The starting design was a 116-residue nanobody (VHH) that lay across a largely helical face of its target, a DUF5133 domain-containing protein from Streptomycetaceae. Nothing was measured in a lab: every structure and outcome here was computed.

Starting nanobody: QLQLVESGGGLVQAGGSLRLSCTASGSGGNMGWFRQGPGKEREFVAYIFYFTGNTYYADSVKGRFTISRDNAKNTLYLQMNSLKSEDTAVYYCAANRDGYGDEEVWGKGTRVTVSS

Target: MLMAHPVVLKNLIAQYEALCVLHAEEGSETVRQRMDDVAYTLCVSTGTRDLDTALAAARQQLPGARPEDGSLLTA

A model of the two together, with the target as the first chain:
Amino acid sequence: MLMAHPVVLKNLIAQYEALCVLHAEEGSETVRQRMDDVAYTLCVSTGTRDLDTALAAARQQLPGARPEDGSLLTA
Amino acid sequence: QLQLVESGGGLVQAGGSLRLSCTASGSGGNMGWFRQGPGKEREFVAYIFYFTGNTYYADSVKGRFTISRDNAKNTLYLQMNSLKSEDTAVYYCAANRDGYGDEEVWGKGTRVTVSS
């Protein structure tokens, strides 16, 4: 499965999270379309079919992947 | 259906502290706090991301509020310090797994009143 470089994945996750916050503040359709674009890019960059799987895969490639709150990602 | 129940609201003097809790009936994914003050639109307060654990805050609360969660208890927290009258609002817990917000689950809210 082809996986993008960790720096690319880190930047994509940062973009996704920033857009989530912006969407929570604005709720605009333009922000929603940007979120869709980043979600698609995350899927392509991780070789996955959906955003949840893409985020889990991308997180595993980042330095310091830490389940600090005492549980692994169980979803 | 995921259910969210907020608690911890009350009356507090300006400068005081209060801790809100939100108990979820299961994993809520990305979770956050929103608030609606009297006569105002609902506004974003703080968010915590499921996969990364990263946190984000509205500028109006940075340095005073801290979001955290305990996944073993399915509980989200908001520690509110240095409270101001402007923080008076109904505080809502919200959850969704992908951040899109189209099918977010909301609690009924807990009222916080900050008196001078």

With each chain numbered sequentially, not by an antibody scheme, the binder's Phe34, Phe44 and Phe49 covered a target helix from Glu17 to Glu25. Binder residues Thr52, Asn54 and Tyr56 hydrogen-bonded to that Glu17, while Phe51 rested on target Asp52, Leu55 and Ala56. In the binder's third loop, Asp98 and Gly99 made backbone hydrogen bonds to target Tyr16, and Tyr100 and Asp102 met target Arg32.

The first design, Asp102→Glu, scored about level with the start, which remained the working design. The longer side chain kept the negative charge but lost the salt bridge to target Arg32 as the pose shifted, so that pairing seemed dispensable.

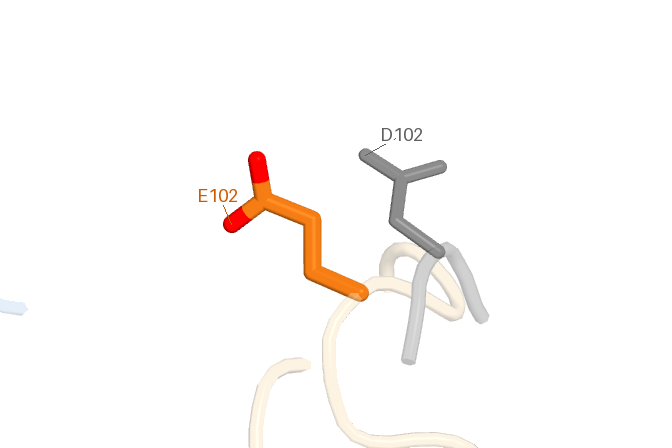
Asp102→Glu, with the old binder laid onto the new pose; close-ups show old side chains in gray, new ones in orange and target residues, when near enough, in blue. Only one of the repeated predictions is pictured each time, with dashes for its possible hydrogen bonds; the description keeps to bonds found in a majority of the models.

Tyr100→Phe also left predicted affinity about the same and was not kept. The ring still touched target Arg32, Asp36 and Leu51, but gave up Met35 and the hydrogen bonds to His23 and Asp36, apparently at little cost.

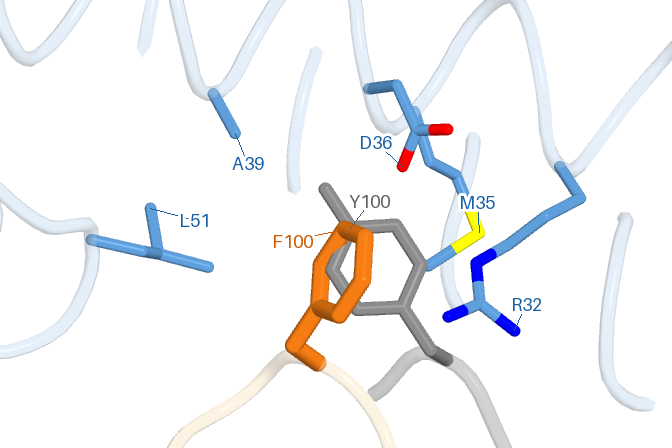
Tyr100→Phe beside target Arg32, Met35, Asp36 and Leu51.

Phe51→Tyr made the nanobody more likely to bind, by the model. The residue kept its place against target Asp52, Leu55 and Ala56 and its backbone hydrogen bond to Arg59, and it added a hydrogen bond to Asp52. The new hydroxyl probably helped by finding a polar partner without disturbing the ring. This became the working design.

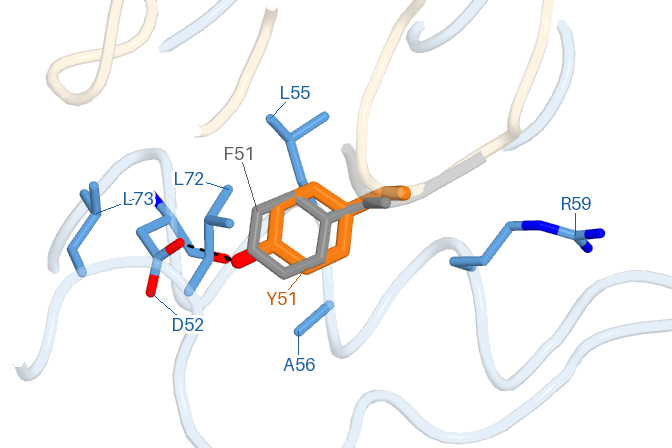
Phe51→Tyr with target Asp52, Leu55, Ala56 and Arg59.

With Phe49→His, predicted affinity decreased sharply. Phenylalanine had covered target Tyr16, Glu17, Cys20 and Val21, whereas the variant could not be placed reliably. A smaller, more polar ring likely suited the greasy cysteine and valine patch poorly.

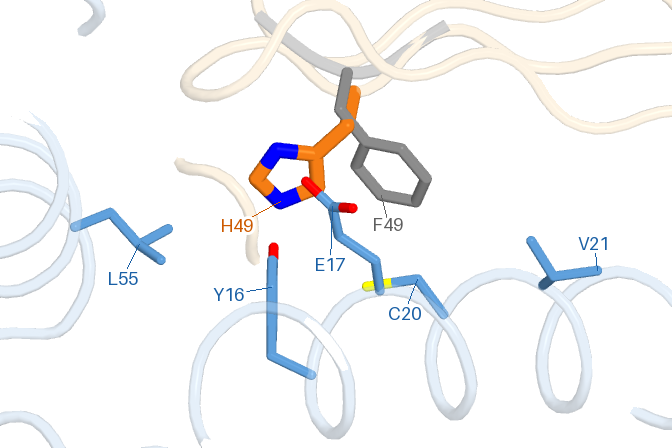
Phe49→His, laid onto the earlier pose, near target Tyr16, Glu17, Cys20 and Val21.

Tyr50→Phe was expected neither to help nor to hurt, and the tyrosine stayed. Its contact with target Leu72 faded in the variant, suggesting that this touch contributed little.

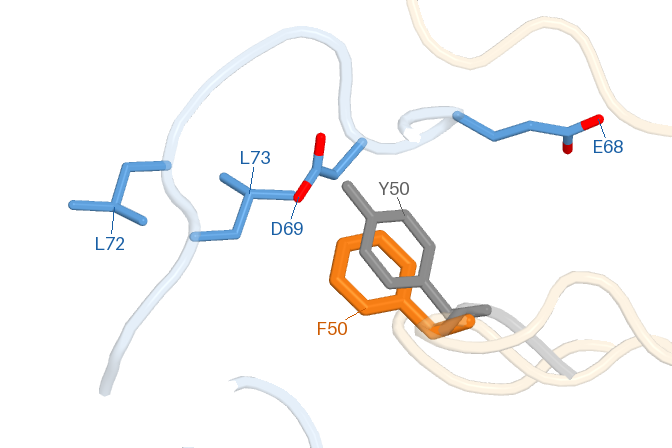
Tyr50→Phe near target Glu68, Asp69, Leu72 and Leu73.

Tyr100→Arg scored below the working design. Tyrosine had lain against target Arg32, Met35, Ala39 and Leu51. Arginine gained a salt bridge to Asp36 and a backbone hydrogen bond to Arg32, but let go of Ala39 and Leu51. In this version of the loop, the polar gains may not have repaid the lost hydrophobic contact.

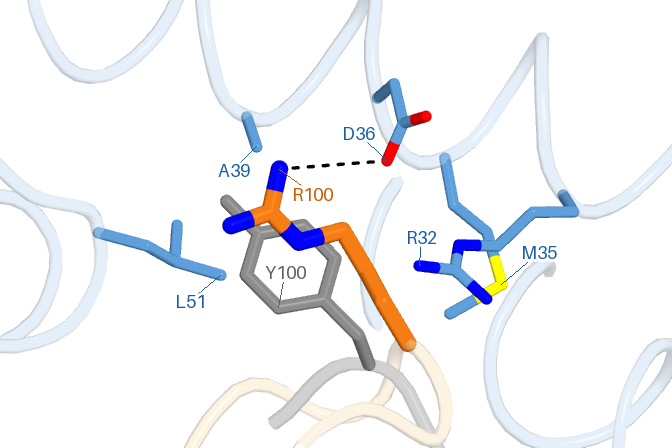
Tyr100→Arg among target Arg32, Asp36, Ala39 and Leu51.

Asn30→Trp made no clear difference to the prediction and was set aside. A hydrogen bond to target Tyr16 gave way to contact with Cys20, and the pose moved. Binder Tyr47 reached target Cys20 and Ala24, while binder Phe49 and Tyr100 slipped off Val21 and Arg32, respectively. The gains and losses may simply have cancelled.

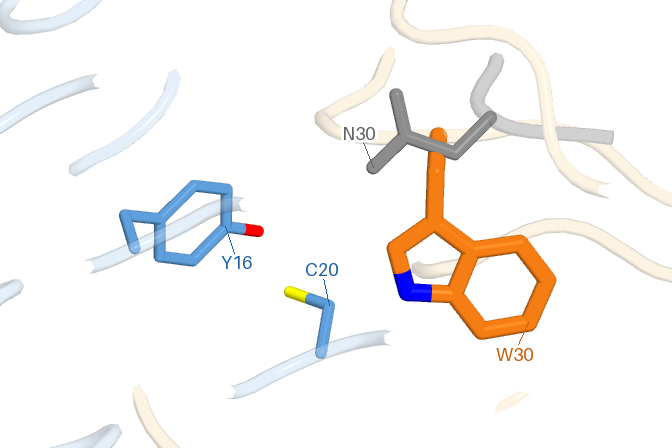
Asn30→Trp next to target Tyr16 and Cys20.

Tyr50→Ile + Tyr51→Gly left the nanobody far less likely to bind, by the model. The tyrosines had touched target Leu72 and the patch around Leu55, and without them no dependable pose emerged. Glycine has no side chain to cover that patch, which makes position 51 a natural suspect, but neither substitution was tried alone.

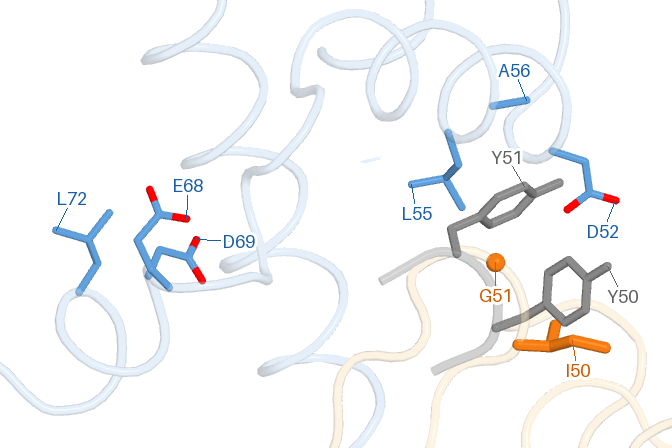
Tyr50→Ile + Tyr51→Gly with target Asp52, Leu55, Ala56 and Leu72.

Asn96→Asp increased predicted affinity and joined Tyr51 in the working design. The pose shifted, but neither the old residue nor the new one touched the target consistently, so the contacts did not explain the gain.

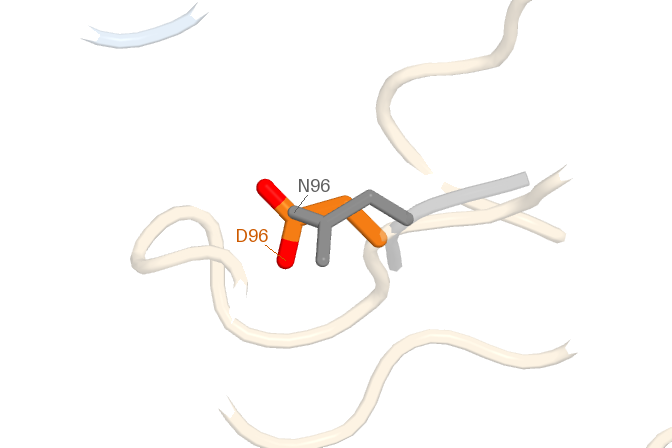
Asn96→Asp, with no target residue close enough to draw.

Gly101→Ile was expected to hurt. Glycine had only grazed target His23 and Met35, while isoleucine settled against His23, and binder Tyr51 gained a hydrogen bond to the backbone of target Asp52. Despite the added contact, a branched side chain may have restricted a loop that relied on glycine's flexibility.

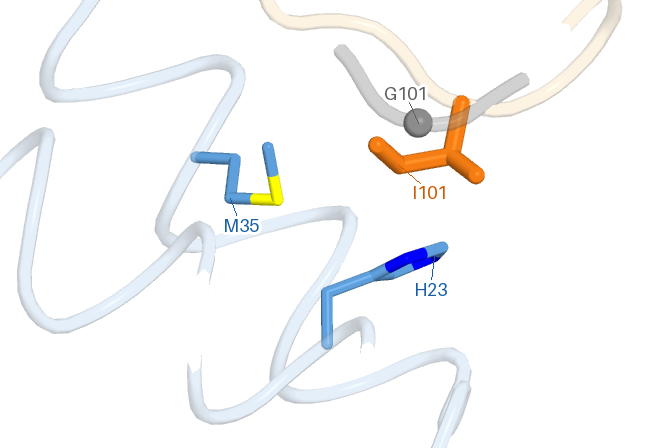
Gly101→Ile beside target His23 and Met35.

Ile48→Val + Gly99→Arg scored far below the working design. Position 48 had no lasting target contact in either form. Arg99 kept the backbone hydrogen bond to target Tyr16 and added a salt bridge to Asp52, but the pose shifted, and binder Tyr47 replaced Tyr56 against target Val21. The cost could have come from either substitution.

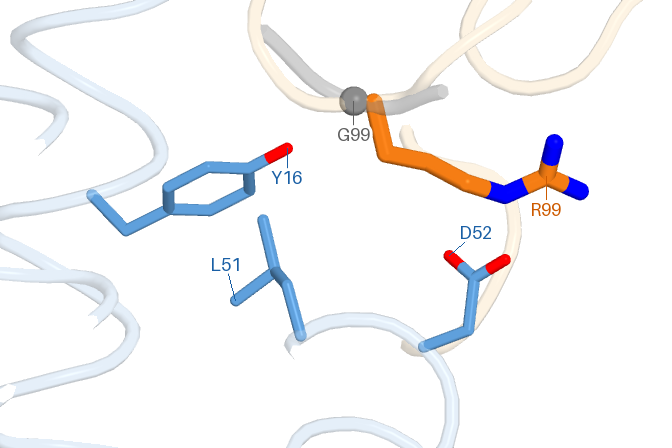
Gly99→Arg with target Tyr16, Leu51 and Asp52.

Tyr100→Arg + Asp102→Tyr scored above the working design and replaced it. In a shifted pose, Arg100 traded contacts with target Arg32, Ala39 and Leu51 for a salt bridge to Asp36. Tyr102 gave up the salt bridge to Arg32, leaned on both Arg32 and Asp36, and hydrogen-bonded to the latter. Binder Gly101 gained a backbone hydrogen bond to Arg32, although binder Phe49 left target Tyr16. Since Arg100 had lowered the prediction earlier, its value seemed to depend on its surroundings, which now included Tyr102 and Asp96.

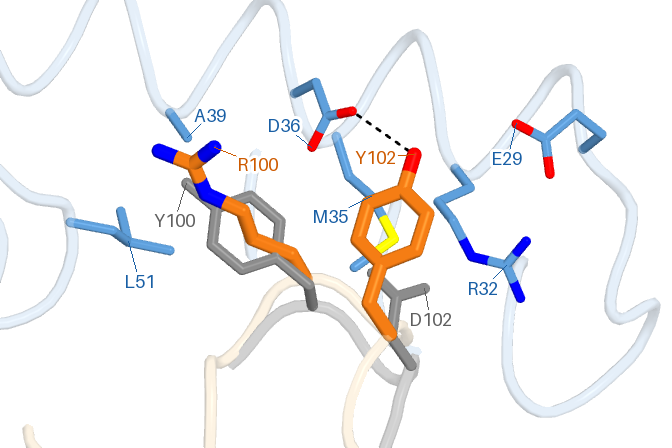
Tyr100→Arg + Asp102→Tyr among target Arg32, Met35, Asp36 and Leu51.

After Asn30→Asp + Tyr51→Phe, predicted affinity decreased steeply. Position 30 lost its hydrogen bond to target Tyr16, and binder Gly101 lost its bond to Arg32. Phe51 actually touched more of the target than Tyr51, which by now rested only on Leu55. The result agreed with the earlier preference for tyrosine, though a new negative charge near target Glu17 could also have mattered.

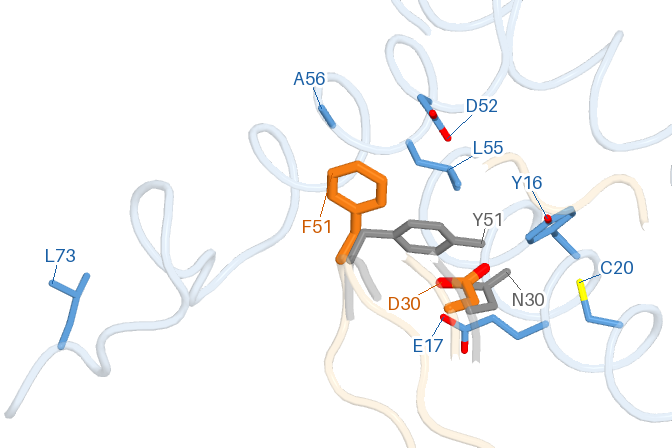
Asn30→Asp + Tyr51→Phe with target Tyr16, Glu17, Asp52 and Leu55.

Thr52→Phe + Gly101→Ser was expected to hurt badly. As the pose shifted, binder position 52 exchanged its hydrogen bond to target Glu17 for contacts with Ile13, Ala58, Arg59 and Leu62, and Ser101 lacked glycine's backbone bond to target Arg32. Either polar loss might have outweighed the broader contact.

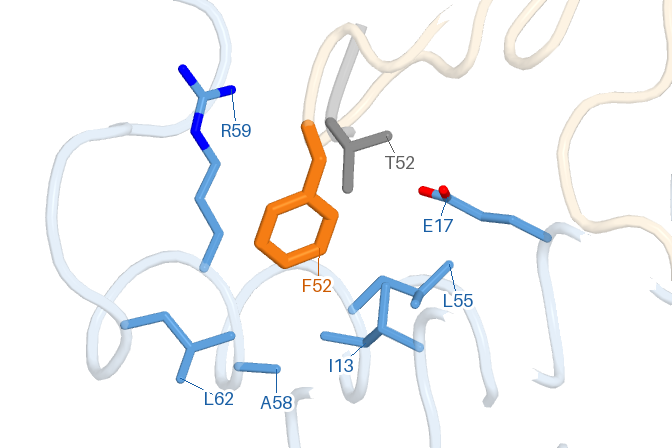
Thr52→Phe near target Ile13, Glu17, Ala58, Arg59 and Leu62.

A design with Tyr50→Ile + Gly99→Ser was much less likely to bind, by the model. Neither residue at position 50 held the target steadily. Ser99 kept the backbone bond to target Tyr16, touched Leu51 and hydrogen-bonded to Asp52, but binder Phe44 lost Ala24 and binder Gly101 lost Arg32. Both replacements of Gly99 thus accompanied large drops, hinting at a role in loop shape, though each came with another substitution.

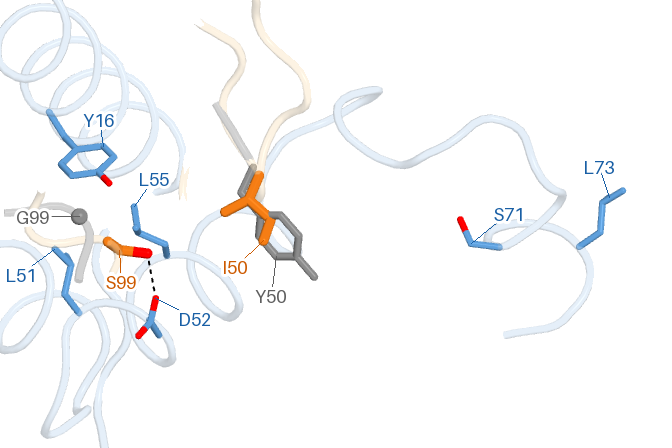
Tyr50→Ile + Gly99→Ser with target Tyr16, Leu51, Asp52 and Leu73.

Arg100→Tyr, which restored the original residue while keeping Tyr102, decreased predicted affinity. The ring returned to target Ala39 and Leu51, and the salt bridge to Asp36 vanished. Binder Tyr102 gained a hydrogen bond to Arg32 but no longer leaned on Asp36, while binder Gly101 and Phe44 lost Arg32 and Ala24, respectively. This single change showed that arginine contributed to the prediction in the revised loop.

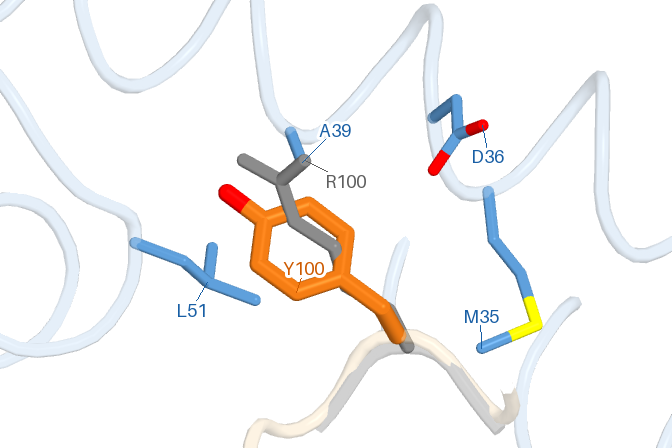
Arg100→Tyr beside target Met35, Asp36, Ala39 and Leu51.

Tyr50→Phe + Tyr51→Trp scored below the working design. Position 50 still had no stable partner, while Trp51 covered target Asp52, Leu55 and Ala56 and hydrogen-bonded to Asp52. Farther away, binder Tyr102 lost its hold on target Asp36, and binder Gly101 switched its backbone bond from Arg32 to His23. Because Phe50 had been neutral earlier, the bulkier tryptophan was the likelier cause, though it was never tested alone.

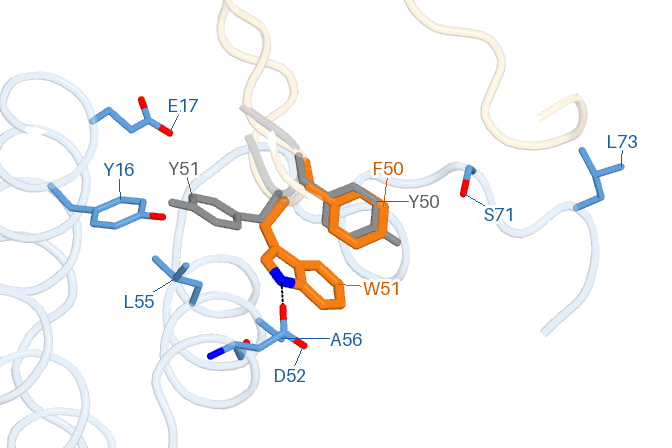
Tyr50→Phe + Tyr51→Trp near target Asp52, Leu55, Ala56 and Leu73.

Glu104→Asp was expected to hurt. Glutamate had only brushed target His23, and the shorter aspartate made no lasting contact. Again binder Gly101 moved from target Arg32 to His23, and binder Tyr102 released Asp36. Glu104 may therefore have mattered mainly by positioning the loop.

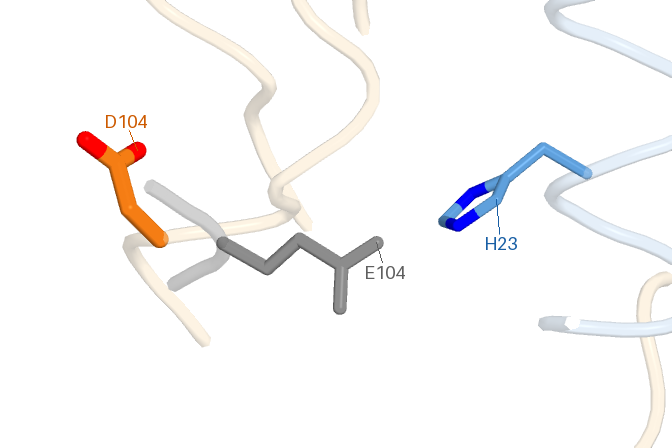
Glu104→Asp next to target His23.

The best design overall carried Phe51→Tyr + Asn96→Asp + Tyr100→Arg + Asp102→Tyr. It scored far above the start, and its interface was predicted with confidence.

Final nanobody: QLQLVESGGGLVQAGGSLRLSCTASGSGGNMGWFRQGPGKEREFVAYIFYYTGNTYYADSVKGRFTISRDNAKNTLYLQMNSLKSEDTAVYYCAADRDGRGYEEVWGKGTRVTVSS

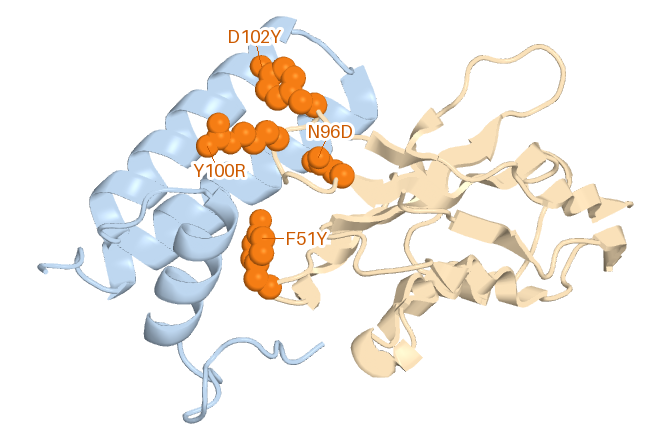
The final complex, with the target in pale blue, the binder in pale orange and side chains that differ from the start as orange spheres.

Against this target, the predictions favored aromatic cover for the helix bearing Cys20, Val21 and Ala24, supplied by binder Phe34, Phe44 and Phe49. Only Phe49 was varied, and it did not tolerate histidine. Around that core, the favored design kept small polar groups, with binder Asn30 bonding to target Tyr16, and binder Thr52 and Asn54 to Glu17. At binder position 51, over target Leu55, tyrosine was preferred.

In the binder's third loop, the predictions favored Arg100 together with Tyr102, offering a positive charge and a hydrogen-bonding ring to target Asp36, with the ring also lying against Arg32. They preferred Asp96 and Glu104 as well, despite little direct contact. They argued against adding a side chain at Gly101 and, less certainly, at Gly99, and against changes that gained local contact while pulling this loop off target Arg32 and Asp36.